# Shaping a minibinder against ComJ

The binder covers a surface of bacterial Competence protein J (ComJ) where loops, short helical stretches and strand residues meet, mixing aromatic and aliphatic side chains with acidic ones.

Target sequence: MTEPTTTELAIFADYFQFYIQDESANEDFGDRWTEEAIDRLLAVGQFSVGIGTARNMTVPVVLSIHGDAPAEDFAEWDMVNECSISIRSDTLVIMGCTDHLPDAPRVPLASGTYRVRVSYSGLDSLSEDGLEGDDFYRLQLWPAPPAELAVRKARTVAAG

Starting binder, 63 residues: MRRRYRLVEVEVFPVRREGRQSLYLLKLTLRDASGYEKVLFPFDYTDEPPEELKERVEDYFRR

All structures and outcomes here are computed, with binding judged by the quality of the predicted interface and never by experiment. Each round alters the incumbent, the best design so far, and swaps always refer to binder residues.

## Round 1

What does R4Y do in a binder loop?

Prediction: Computed binding goes down. R4 has no steady target contact, yet with tyrosine there the binder cannot be placed reliably. The contacts do not explain why.

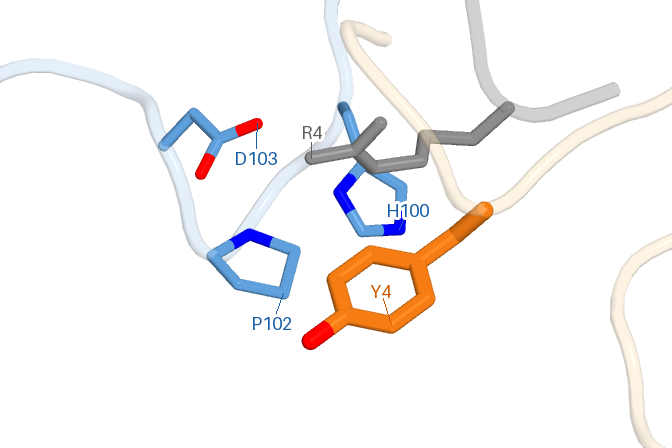
R4Y overlaid on the earlier pose, with the old side chain gray, the new one orange, and target H100, P102 and D103 blue. Here and below, any dashes link polar atoms that lie close in one sampled model; the description keeps to bonds found in a majority of the models.

## Round 2

How does Y45L, on the binder's third strand, fare?

Prediction: It is predicted to diminish binding. Y45 rests against target F16, whereas leucine leaves the pose uncertain, perhaps because an aromatic pairing is lost.

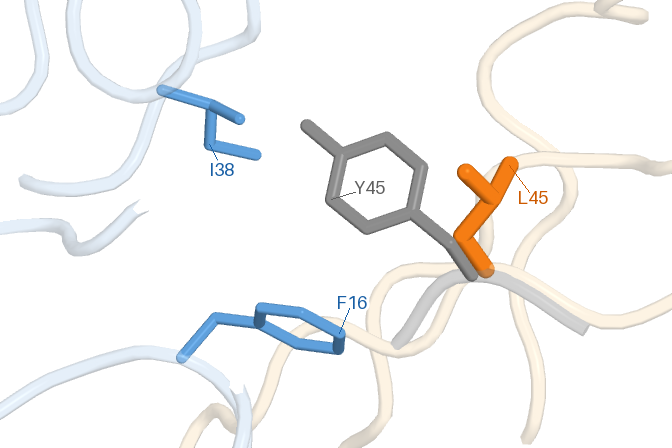
Y45L overlaid on the earlier pose, with target F16 and I38.

## Round 3

What follows from L40V on the same strand?

Prediction: Computed binding goes up sharply, making this the incumbent. Leucine touches target C97 and T98, valine only C97, and binder Y60 gains a hydrogen bond to target D14. The shorter side chain may let the surfaces settle together.

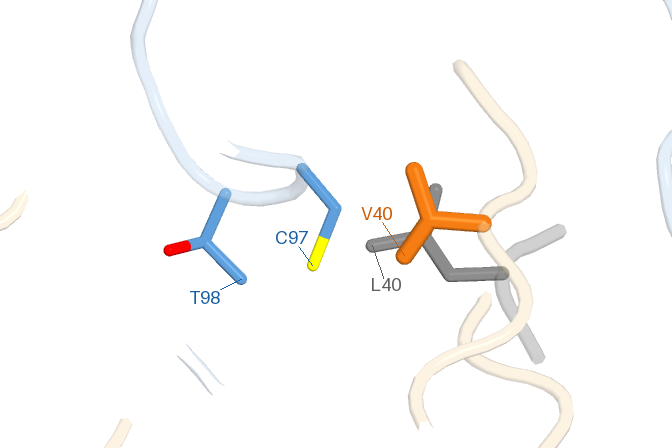
L40V beside target C97 and T98.

## Round 4

What about F43L, further along that strand?

Prediction: Computed binding drops steeply. Leucine keeps the ring's target partners, F16, Q17, W33 and I38, and adds a backbone hydrogen bond with target Y15. Other packing shifts, however, and binder R16 loses its salt bridge to target E35, which may outweigh the gains.

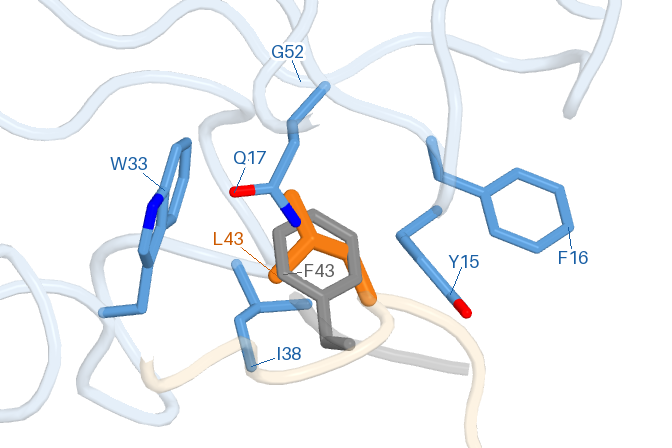
F43L among target Y15, F16, Q17, W33 and I38.

## Round 5

How do the third-strand swaps K38E and D44P act together?

Prediction: They are predicted to diminish binding greatly, leaving no dependable pose. K38 donates hydrogen bonds to the backbone of target C97 and D99, and D44 lies against target Y15. Glutamate cannot donate those bonds and proline may distort the strand, so either could be responsible.

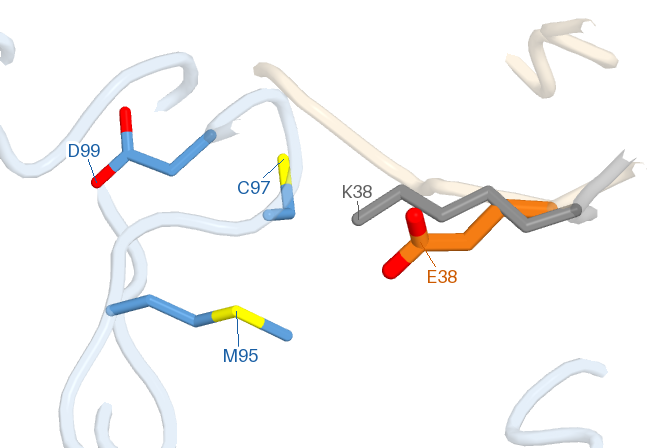
K38E overlaid on the earlier pose, with target M95, C97 and D99.

## Round 6

What happens with F43K?

Prediction: Computed binding falls a long way, and the binder's placement becomes unclear. Lysine probably pays for burying a charge where phenylalanine meets the hydrophobic target residues F16, W33 and I38.

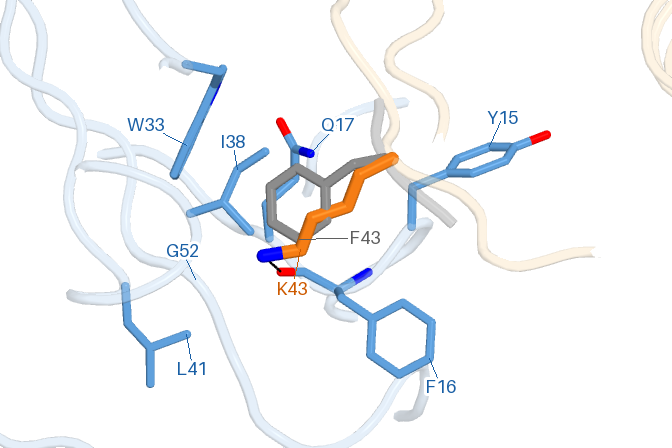
F43K among target F16, Q17, W33 and I38.

## Round 7

What comes of F41L on the third strand with V57H in the binder's helix?

Prediction: Computed binding goes far down, with no reliable pose. F41 covers target D28, F29 and G30, and its backbone hydrogen-bonds to target Q17, while V57 only grazes target Y15. Losing the ring seems the likelier cause, though neither swap is tested alone.

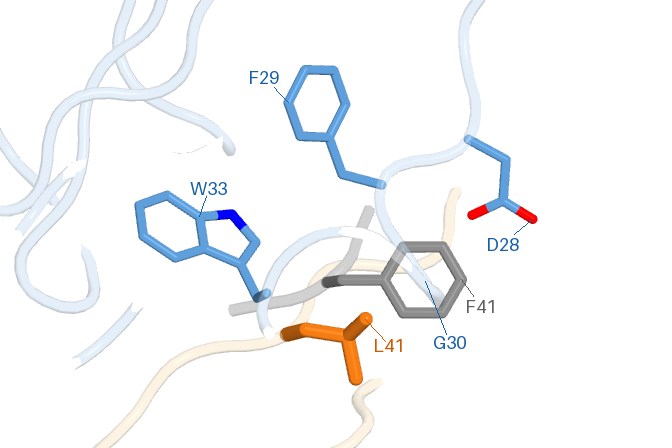
F41L beside target D28, F29, G30 and W33.

## Round 8

How does F43M compare with the incumbent?

Prediction: A large loss of binding is predicted, and no convincing pose emerges. Methionine is hydrophobic but flexible, suggesting that the patch around target W33 and I38 also demands a particular shape.

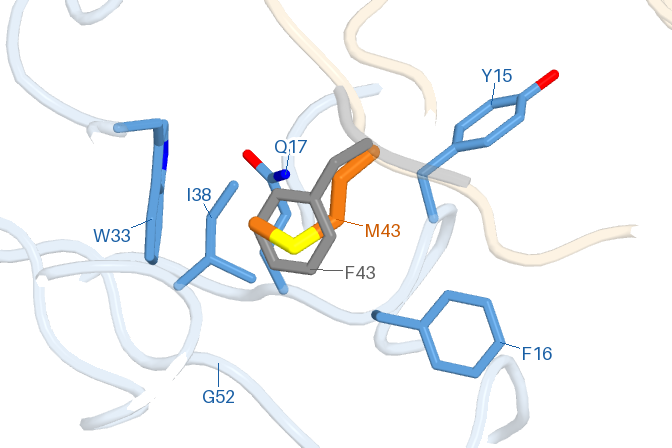
F43M among target F16, Q17, W33 and I38.

## Round 9

What is the effect of V40F?

Prediction: Computed binding goes down sharply. Valine sits against target C97, but phenylalanine leaves the complex poorly defined. Together with round 3, this suggests that room here is limited.

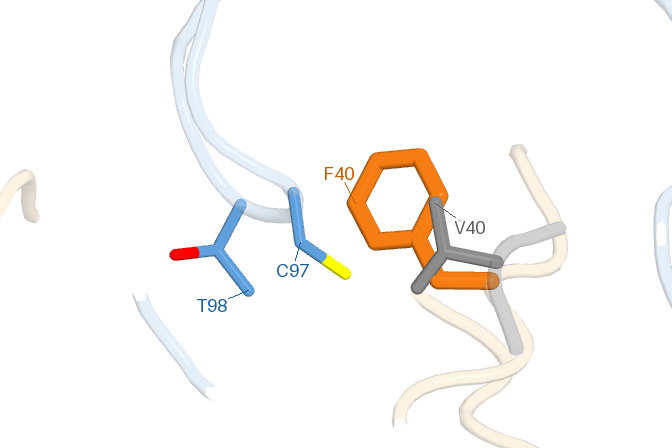
V40F beside target C97 and T98.

## Round 10

What if R16K on the first strand accompanies P42Y on the third?

Prediction: The pair is predicted to diminish binding severely, and the pose is uncertain. R16 forms salt bridges with target E35 and D39, while P42 nestles against target Y15 and C97. Lysine keeps the charge with less reach, and tyrosine may crowd its neighbours; their effects cannot be separated.

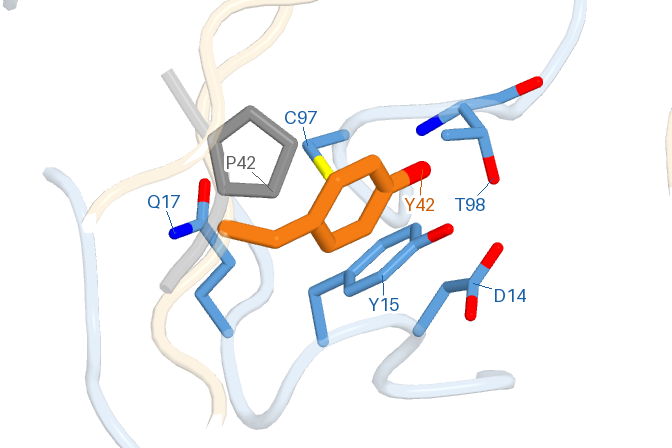
P42Y overlaid on the earlier pose, with target Y15, Q17 and C97.

## Round 11

Where do V15L on the first strand and F43I lead?

Prediction: Computed binding goes up, and both swaps enter the incumbent. L15 touches target E35 as valine does, while binder R16 stops packing there but keeps its salt bridges. I43 retains target W33 and I38, giving up F16 and Q17. Its beta-branched shape may suit the strand, but neither swap can claim the gain alone.

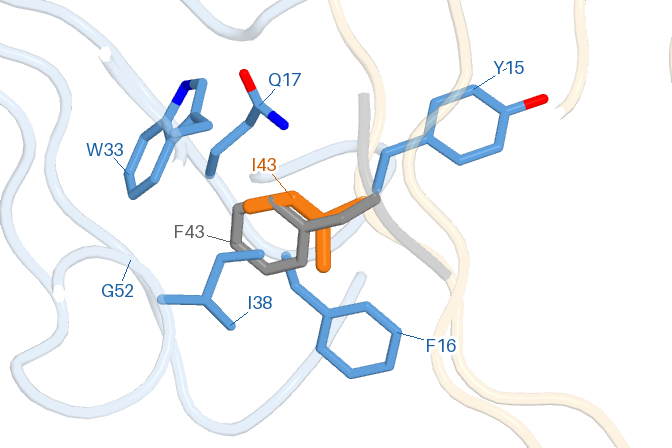
F43I among target F16, Q17, W33 and I38.

## Round 12

What do the neighbouring swaps L15F and R16H do?

Prediction: Computed binding holds about level, and the incumbent stays. Position 15 moves from target E35 to I38, and histidine makes no lasting contact. Binder R17 takes over the salt bridges to target E35 and D39, which probably compensates.

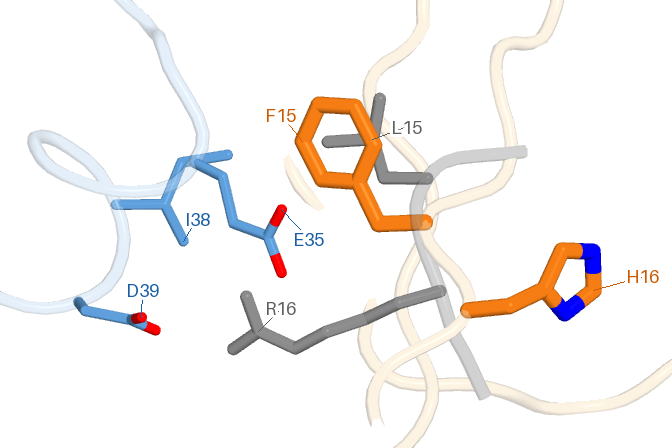
L15F and R16H beside target E35, I38 and D39.

## Round 13

How does I43F fare alongside Y45F?

Prediction: Together they are predicted to diminish binding. F43 regains target F16 and Q17, but position 45, now without its hydroxyl, loses its hold on target F16. Either swap may contribute.

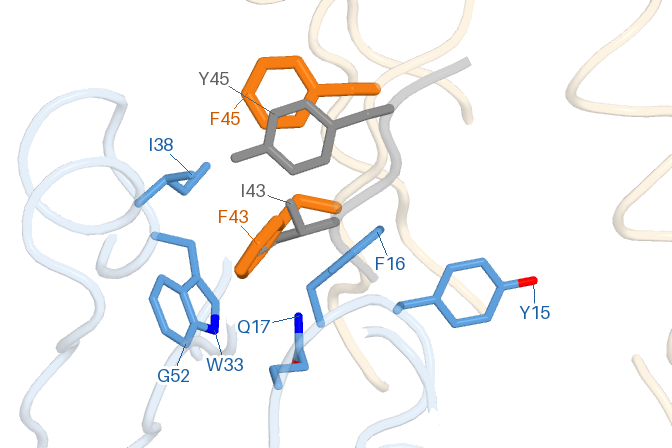
I43F and Y45F with target F16, Q17, W33 and I38.

## Round 14

What does F41Q change?

Prediction: Computed binding goes down. Q41 keeps the backbone hydrogen bond to target Q17, bonds to the backbone of target G30 and touches target W33. Binder Y36 and E37 also reach target N26. These additions apparently cannot replace the ring's packing across target D28, F29 and G30.

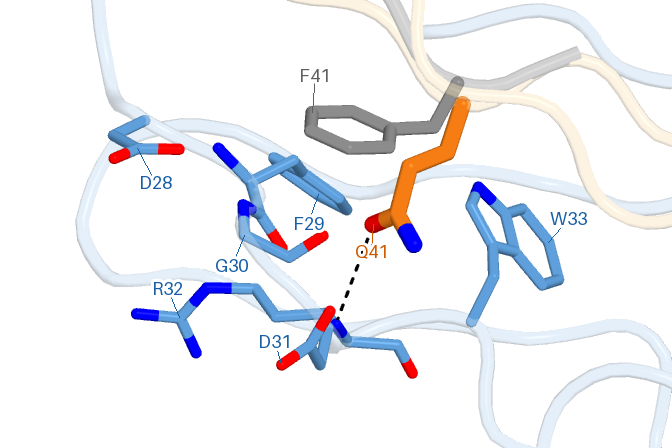
F41Q beside target D28, F29, G30 and W33.

## Round 15

What results from P42G?

Prediction: It is predicted to boost binding and joins the incumbent. Proline presses on target Y15, whereas glycine only brushes target Y15 and Q17. Binder L26 and L28 now meet that Y15, and binder Y5 reaches target T98, so removing bulk may let other residues approach.

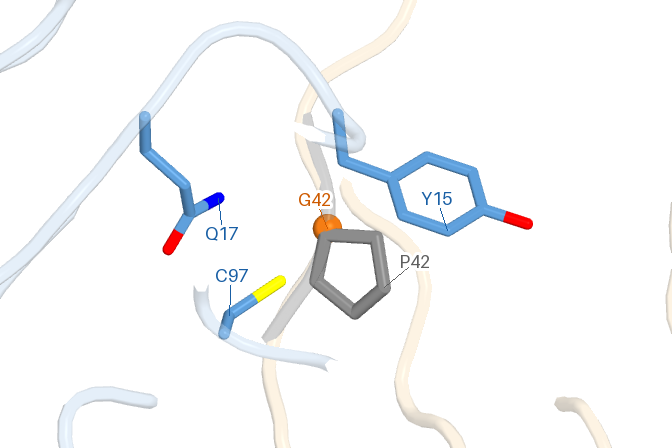
P42G beside target Y15, Q17 and C97.

## Round 16

How does D32E on the second strand turn out?

Prediction: Computed binding declines. Both acids hydrogen-bond to target H100, but with glutamate, binder Y5 and F61 lose contact with target T98. The extra length may nudge that loop away.

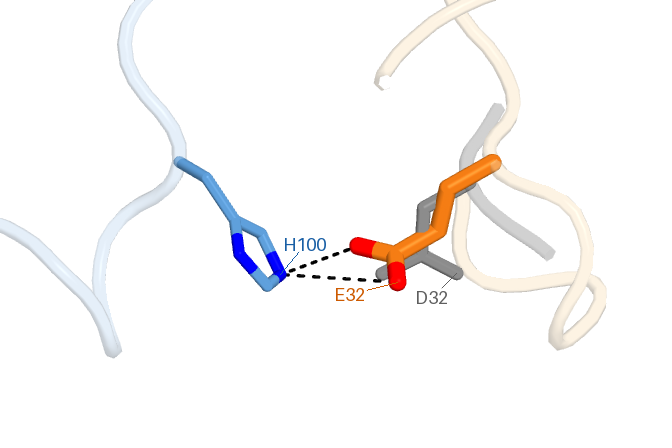
D32E beside target H100.

## What does ComJ want from a binder?

The best design comes from round 15 and carries V15L, L40V, P42G and F43I. Its interface is confidently modelled, and its computed binding is far above that of the start.

Final sequence: MRRRYRLVEVEVFPLRREGRQSLYLLKLTLRDASGYEKVVFGIDYTDEPPEELKERVEDYFRR

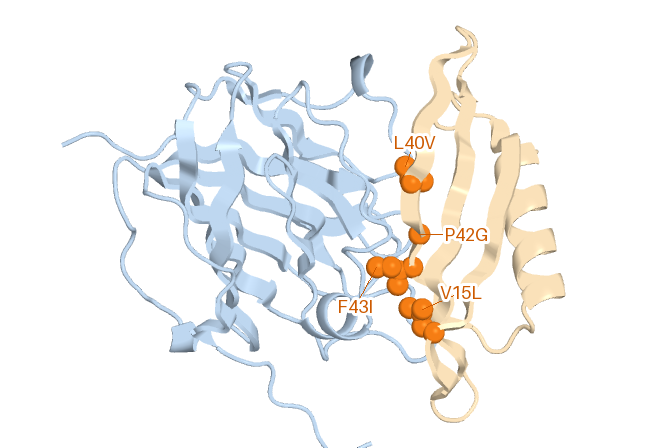
The final complex, with the target pale blue, the binder pale orange and side chains that differ from the start as orange spheres.

The predictions favor an interface built on the binder's third strand, whose backbone hydrogen-bonds to target Y15 and Q17. They prefer compact valine at 40 against target C97, phenylalanine at 41 over the target's D28–G30 loop, and glycine at 42, which seems to let binder L26 and L28 reach target Y15. At 43, facing target W33 and I38, they favor isoleucine (tested only alongside L15) or phenylalanine, and at 45, tyrosine against target F16.

Around this core, the favored design offers an arginine to target E35 and D39, K38 to the backbone of target C97 and D99, the short acid D32 to target H100, and Y60 to target D14.

The predictions disfavor bulk at binder position 40, glutamine at 41, leucine, methionine or lysine at 43, leucine at 45, glutamate at 32 and tyrosine at 4. Extra contacts alone are a poor guide: at 40 and 42, a residue that touches less of the target gives better computed binding.